Researcher: The target is an ATP-dependent RNA helicase from Gammaproteobacteria, possibly a single domain of it. Its sequence is MRPARQPLLPLAAEMATLCIDGGKKAKMRPGDILGALTGDIGLDGADIGKINVHPMHVYVAVRQAVAQKACKQLQNGKIKGKSCRVRLLK

The starting design, a 92-residue minibinder, is SRLRRIRRAVRVAFRALLRAAPQLRPFAPDLERVLVQTAEIRADETDLSEAEVLRQMGDPSVDIIDTQYNGQLSRRELRQMRRIMRRELRKQ

Here is the predicted structure of the unmutated complex.
Amino acid sequence: MRPARQPLLPLAAEMATLCIDGGKKAKMRPGDILGALTGDIGLDGADIGKINVHPMHVYVAVRQAVAQKACKQLQNGKIKGKSCRVRLLK
Amino acid sequence: SRLRRIRRAVRVAFRALLRAAPQLRPFAPDLERVLVQTAEIRADETDLSEAEVLRQMGDPSVDIIDTQYNGQLSRRELRQMRRIMRRELRKQ
Repeated sequence: MRPARQPLLPLAAEMATLCIDGGKKAKMRPGDILGALTGDIGLDGADIGKINVHPMHVYVAVRQAVAQKACKQLQNGKIKGKSCRVRLLK
Repeated sequence: SRLRRIRRAVRVAFRALLRAAPQLRPFAPDLERVLVQTAEIRADETDLSEAEVLRQMGDPSVDIIDTQYNGQLSRRELRQMRRIMRRELRKQ
């Protein structure tokens, strides 16, 4: 068992969360999201954090500096062959 | 309205989570905002009842917190938060 983690770095200061429509229902896996961000869009893997896949959405942490680019370029691209609505959670 | 009641329910549940998980307090206003925004998105996508939308928000709420903390929360912490959020959202 790990000890409790203290202190925690607030995400809003360094990272943003993208919400991508699709999720498990659209057969999306973390690797599909990572591949789109690093391969198709060309982001550095170091700027991409935790990816959480849910039935209808994917939530992914990205550094603030790349958040707008990632959001815009994901909306203009395809994941699993489909265009997806992408929102930057504020 | 349906949306206003859902927002309120999410805020109430999150405030209860903060009492049990004080490690979230330094970022609490931002977490609350993101959870409310996510509930709005889910409610807008479906005709499901308020109770069903809220039951569906339990695990996603905690995974959003996990994402906001970039995976820094332990598996044990996340499991506890899921139990609390599921319980609190069912009360609504």

Where does it sit?

Modeller: Across the target's strands and neighbouring loops. Binder helix 2 meets target P10, A12, H57, Y59, R87 and L89, while helix 3 lies against target T17, K50, N52 and H54. All structures and outcomes here are computed, and none is confirmed by experiment.

Researcher: Each step makes one or two swaps in the binder and is compared with the parent sequence, the best design so far. Can you tell me whether S74W improves affinity?

Modeller: No, predicted affinity drops. Binder S74 sits in a loop and only grazes target R5. With tryptophan, the binder has no reliable placement. A large ring may suit this loop poorly, though such a slight contact explains little.

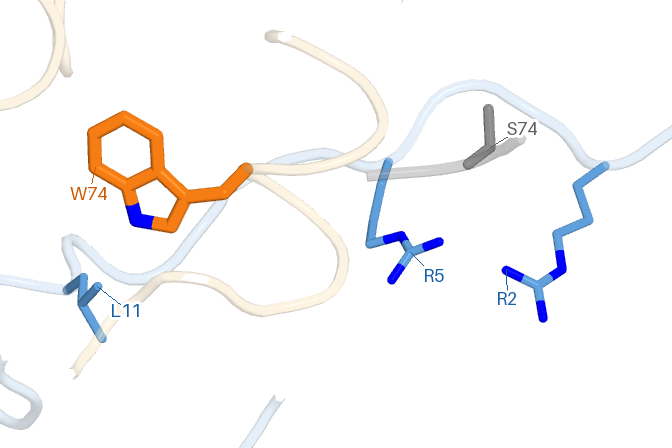
S74W overlaid on the parent's pose, with the old side chain gray, the new one orange, and target R2, R5 and L11 blue. Throughout, dashed lines are the polar contacts of just the one model drawn; some don't hold up in repeat predictions, and the text doesn't count them.

Researcher: What does T67Y do to affinity?

Modeller: It lowers predicted affinity sharply. In helix 3, T67 nestles against target T17, V60 and A61 and hydrogen-bonds to N52. The tyrosine variant cannot be placed with confidence, plausibly because its ring needs more room than the strands allow.

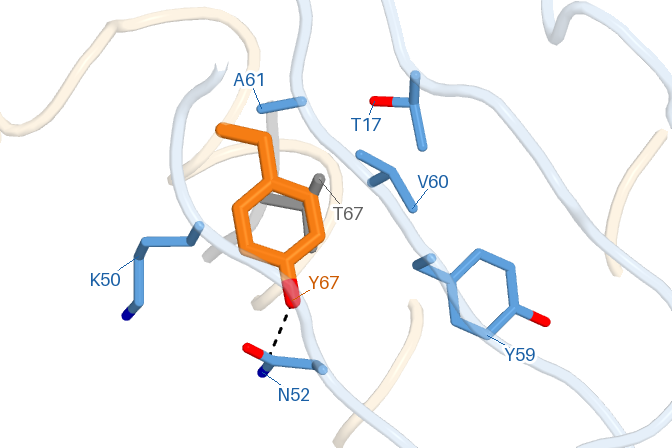
T67Y among target T17, N52, V60 and A61.

Researcher: Does Q72F compromise binding relative to the parent sequence?

Modeller: Yes, modelled binding suffers badly. Loop residue Q72 rests on target L8, and its backbone hydrogen-bonds to target R5. Phenylalanine has the same backbone groups, yet the pose becomes uncertain, so its stiff, nonpolar ring may disturb how the loop lies.

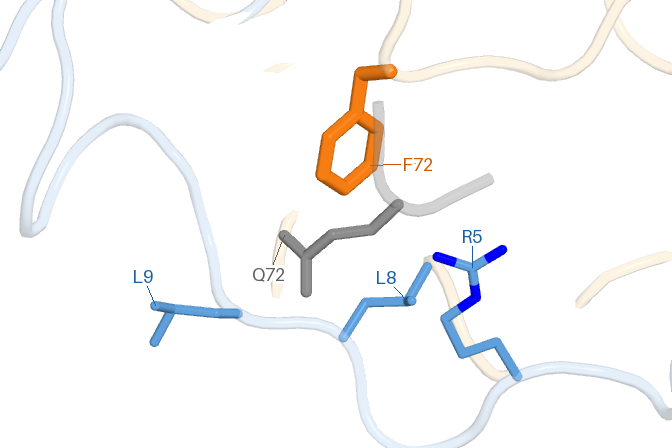
Q72F overlaid on the parent's pose, beside target R5, L8 and L9.

Researcher: Does I41R+D66E reduce affinity?

Modeller: Yes, predicted affinity seems to fall steeply. I41 in helix 2 leans on target R87, and D66 in helix 3 forms a salt bridge with target K50. No dependable pose remains. The new arginine might repel R87, or the longer glutamate might misalign the bridge, but their effects cannot be separated.

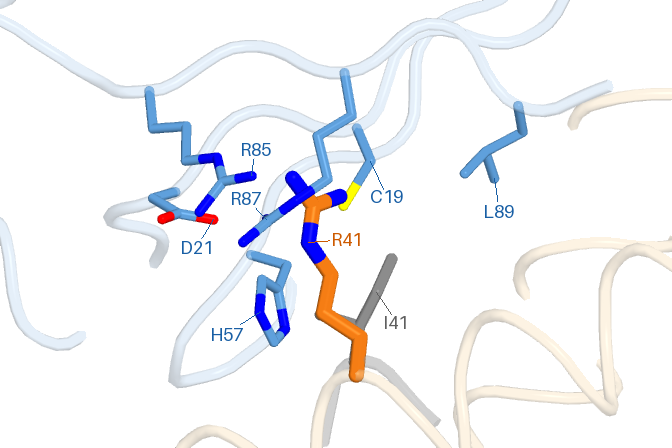
I41R overlaid on the parent's pose, near target H57, R85, R87 and L89.

Researcher: Verdict on F27V?

Modeller: Strongly detrimental in the prediction. F27, in helix 2, lays its ring against target P10 and A12. Valine is also hydrophobic but probably too short to cover that loop, and the binder's position becomes unclear.

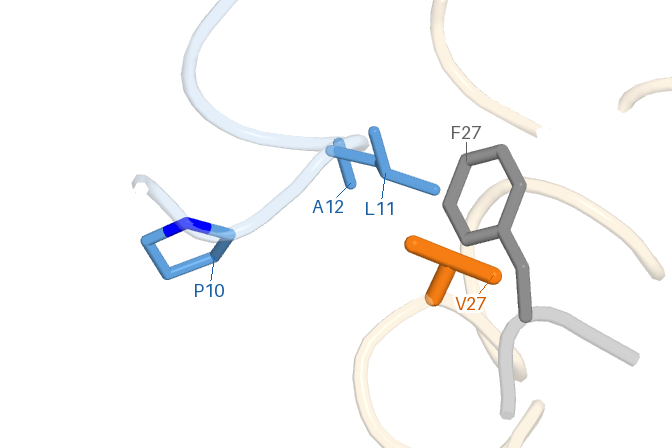
F27V beside target P10, L11 and A12.

Researcher: Can you tell me whether D30W improves affinity?

Modeller: No, computed affinity drops. D30 in helix 2 has no consistent target partner, and the tryptophan variant lacks a trustworthy pose. The contacts don't explain this loss.

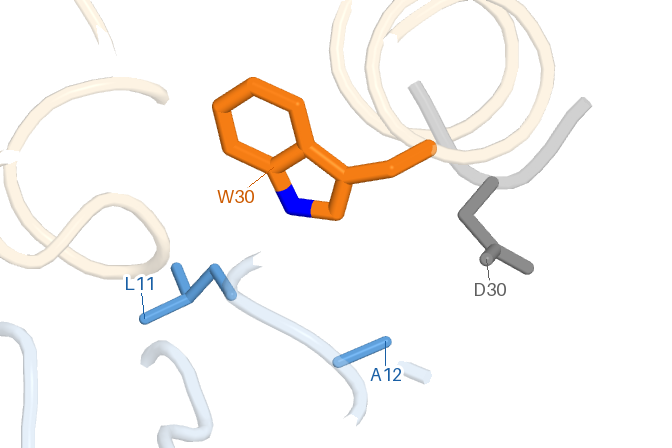
D30W overlaid on the parent's pose, near target L11 and A12.

Researcher: What does E45R do to affinity?

Modeller: It greatly lowers predicted affinity. E45 in helix 2 lies near the negative charge of target D21, so reversing its charge looks attractive. However, it also hydrogen-bonds to target H57, and arginine leaves the pose unresolved. Losing that bond, or approaching the target's positive R87, may outweigh any benefit.

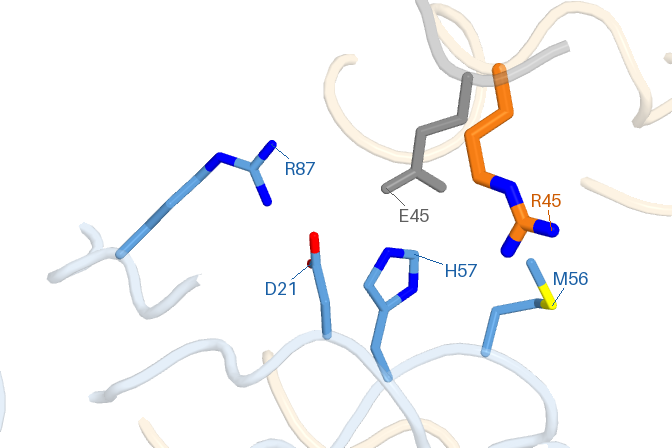
E45R overlaid on the parent's pose, with target D21, M56, H57 and R87.

Researcher: Does R76K compromise binding?

Modeller: No, predicted binding roughly matches the parent's. This helix 4 position stays positive, and neither side chain steadily touches the target. Binder I64 gains a contact with target L89, to no clear benefit. The starting design remains the parent sequence.

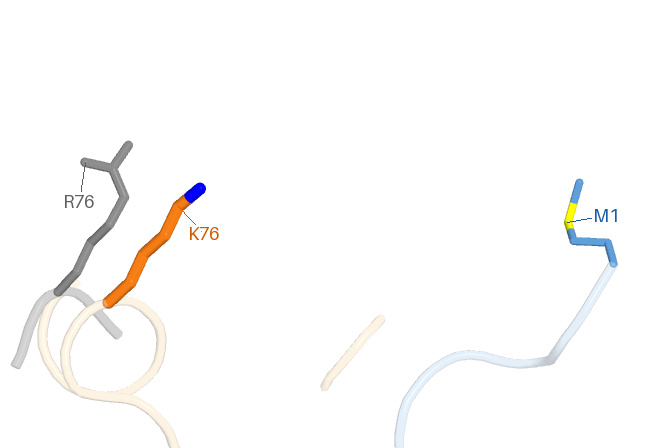
R76K with target M1.

Researcher: Does D30R+Q68E reduce affinity?

Modeller: No, predicted affinity seems to rise substantially, and both swaps enter the parent sequence. Where D30 had no regular partner, R30 hydrogen-bonds to the backbone of target L89. In helix 3, E68 keeps the hydrogen bond that glutamine made to target T17, while binder R33 stops resting against target K90. Arginine's reach and hydrogen-bond donors offer a plausible explanation, but neither swap is tested alone.

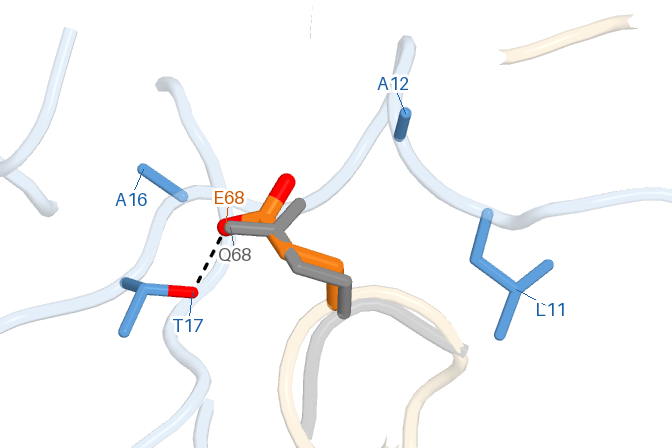
Q68E beside target L11, A12, A16 and T17.

Researcher: Verdict on T67G?

Modeller: Beneficial in the prediction, so it is carried forward. Threonine pressed against target T17, Y59, V60 and A61 and bonded to N52, whereas glycine only brushes M15, K50 and A61. The binder shifts, bringing its T38 and P60 onto target Y59 and its I41 onto target C19, while giving up hydrogen bonds from its D63, D66 and N70. Glycine usually costs helix stability, but taken with the tyrosine result, this suggests that less bulk lets the helices settle better.

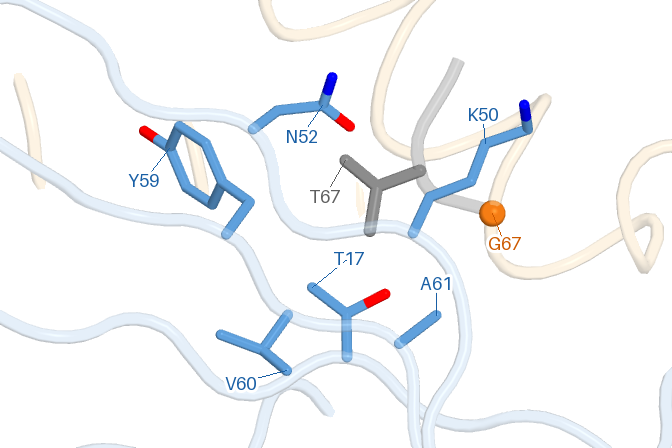
T67G facing target T17, K50, N52, Y59, V60 and A61.

Researcher: Can you tell me whether I41R+E45M improves affinity?

Modeller: No, expected affinity drops sharply. In this parent, I41 touches target C19, H57 and R87, and E45 touches target M56. The variant has no convincing placement. Adding a positive charge and removing a negative one near R87 may be unfavorable, though neither swap can be singled out.

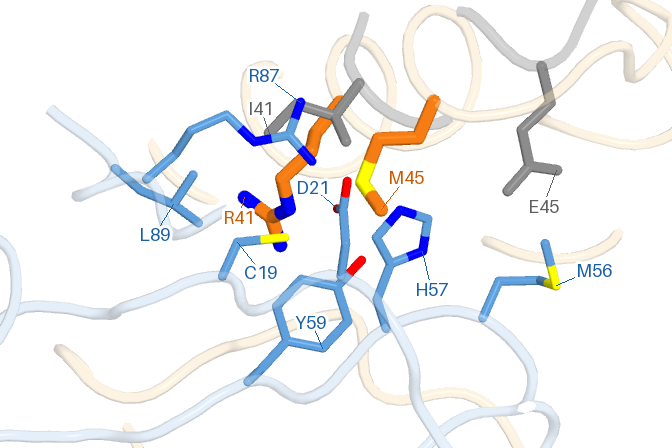
I41R+E45M overlaid on the parent's pose, near target C19, M56, H57 and R87.

Researcher: What does Q23H do to affinity?

Modeller: It lowers modelled affinity a great deal. Q23 in helix 2 makes no lasting target contact in this parent, yet histidine leaves the whole pose in doubt. The contacts offer no explanation.

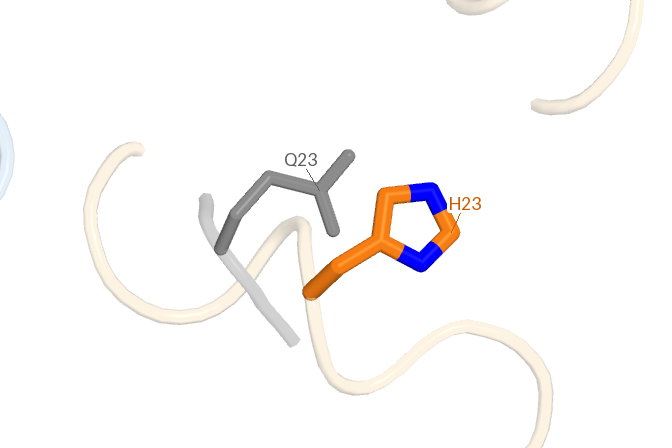
Q23H overlaid on the parent's pose, with no target residue close enough to draw.

Researcher: Does F27I compromise binding?

Modeller: Yes, severely, according to the prediction. F27 now spans target P10, L11, A12 and A13, and with isoleucine no clear pose emerges. Since valine also fares badly, this loop seems to favor a broad aromatic face over a branched aliphatic side chain.

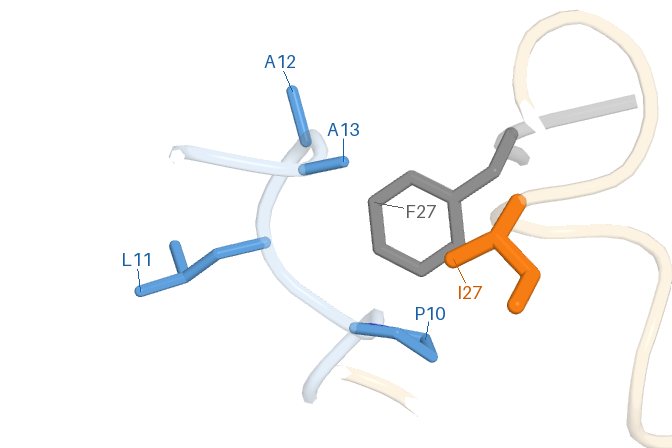
F27I overlaid on the parent's pose, against target P10, L11, A12 and A13.

Researcher: Does P26V+E68Y reduce affinity?

Modeller: Yes, computed affinity seems to fall a long way. Neither residue at position 26, in helix 2, steadily engages the target. Y68 still touches target M15 and A16 but lacks glutamate's hydrogen bonds to the side chain and backbone of T17. The binder also moves, its R30 losing bonds to target L89 and K90 and its V34 leaving L89. Those losses could explain the drop, though either swap might cause the movement.

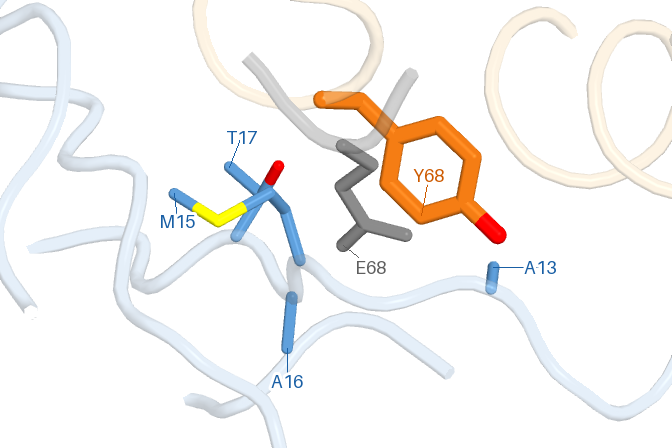
E68Y beside target A13, M15, A16 and T17.

Researcher: Verdict on Y69L?

Modeller: Predicted to be beneficial, and it joins the parent sequence. In helix 3, tyrosine only skimmed target P10, while leucine sits against target A13. Binder E45 gains a hydrogen bond to target H57 and a salt bridge with R87, although binder R30, I41 and I64 lose contacts with target K90, C19 and T17, respectively. The smaller hydrophobic side chain probably fits this loop more closely.

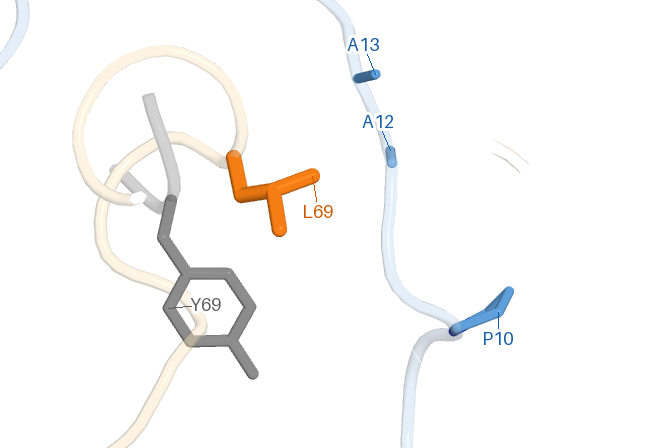
Y69L near target P10, A12 and A13.

Researcher: Can you tell me whether I41E improves affinity?

Modeller: No, predicted affinity drops steeply. I41 lies against target R87, so a salt bridge might seem possible, but the glutamate variant finds no reliable pose. Arginine has a hydrocarbon stretch as well as a charged tip, and nonpolar packing may be what matters here.

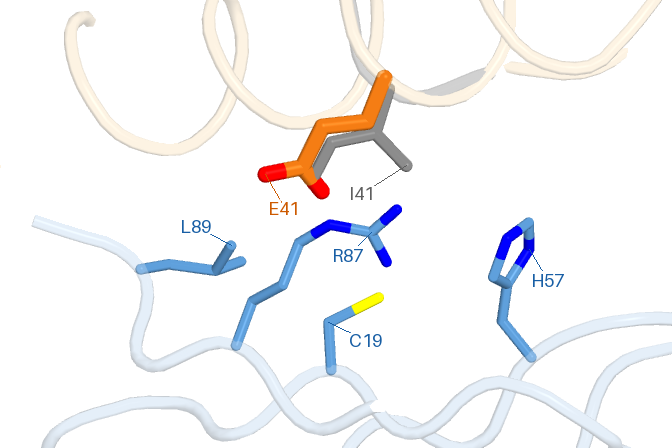
I41E overlaid on the parent's pose, among target C19, H57, R87 and L89.

Researcher: What does D63Y+Q72K do to affinity?

Modeller: It lowers expected affinity drastically. D63 in helix 3 touches target N52 and hydrogen-bonds to H54, while binder Q72 now rests on target L11 and bonds to the backbone of A12. The variant's placement is uncertain. Tyrosine's bulk or lysine's charge could disrupt these polar contacts, and their shares are unknown.

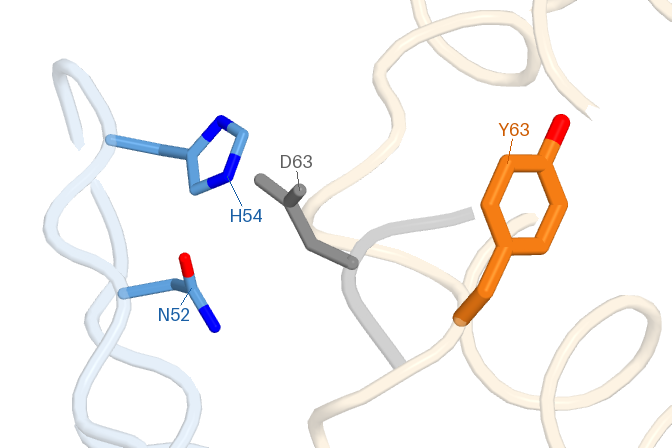
D63Y overlaid on the parent's pose, beside target N52 and H54.

Researcher: Does T38V+I41P compromise binding?

Modeller: Yes, predicted binding is far weaker. In helix 2, T38 meets target Y59 and I41 meets target R87, and no firm pose survives the pair. Valine keeps roughly threonine's shape, whereas proline tends to break helices. That makes proline the likelier cause, though it is not isolated.

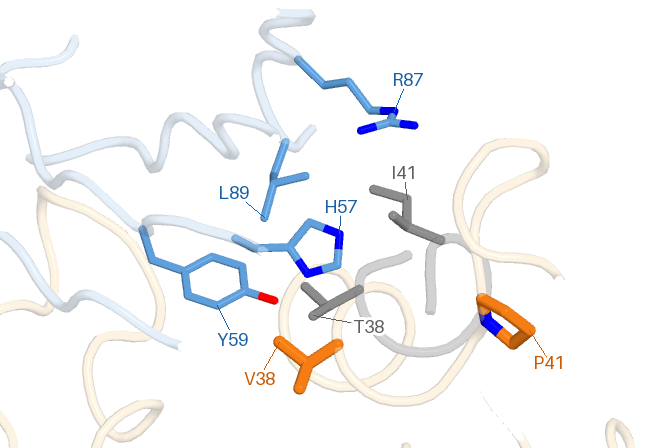
T38V+I41P overlaid on the parent's pose, with target H57, Y59, R87 and L89.

Researcher: Does L69P reduce affinity?

Modeller: Yes, modelled affinity seems to decrease greatly. L69 contacts target A13, and the proline variant cannot be positioned reliably. Lacking a backbone amide hydrogen, proline may distort the end of helix 3 and displace neighbouring E68.

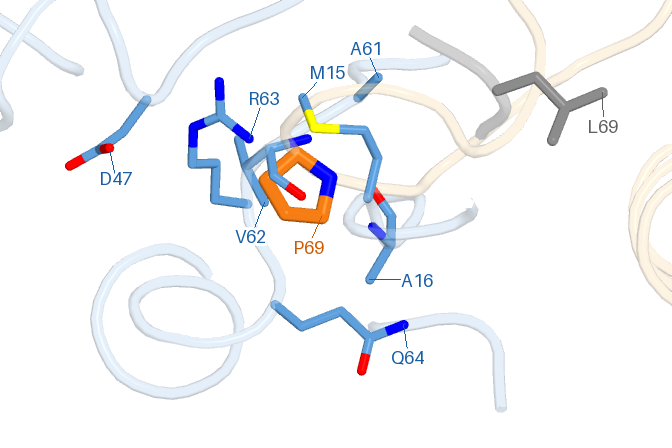
L69P overlaid on the parent's pose, near target M15, A16, A61 and R63.

Researcher: Which design ranks best overall?

Modeller: The one carrying D30R+T67G+Q68E+Y69L. It has a confidently modelled interface and is predicted to bind far better than the start. Its sequence is SRLRRIRRAVRVAFRALLRAAPQLRPFAPRLERVLVQTAEIRADETDLSEAEVLRQMGDPSVDIIDGELNGQLSRRELRQMRRIMRRELRKQ

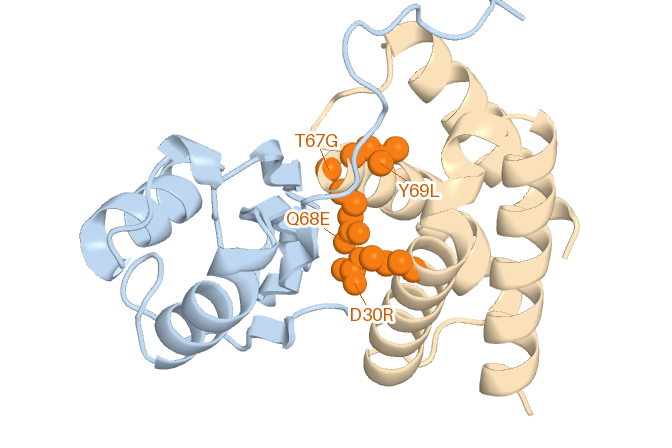
The final complex, with the target pale blue, the binder pale orange, and side chains that differ from the start as orange spheres.

Researcher: What does this target want from a binder?

Modeller: Along binder helix 2, the predictions favor an aromatic ring at 27 for the target loop around A12, a nonpolar isoleucine at 41 against target R87, and glutamate at 45 for target H57 and R87. Binder R30, R33 and Q37 supply long hydrogen-bond donors to the target backbone at L89 and K90, while binder T38, R42, P60 and I64 gather around target Y59.

Along helix 3, they favor glycine at 67, leucine at 69, and acidic residues at 63, 66 and 68 facing target H54, K50 and T17. Support for those acids, and for R30, comes only from contacts and paired swaps. In the following loop, glutamine at 72 reaches the target backbone.

The predictions argue against large rings at binder positions 30, 67, 72 and 74, valine or isoleucine at 27, histidine at 23, charge at 41, arginine at 45, and new prolines at helical contact positions.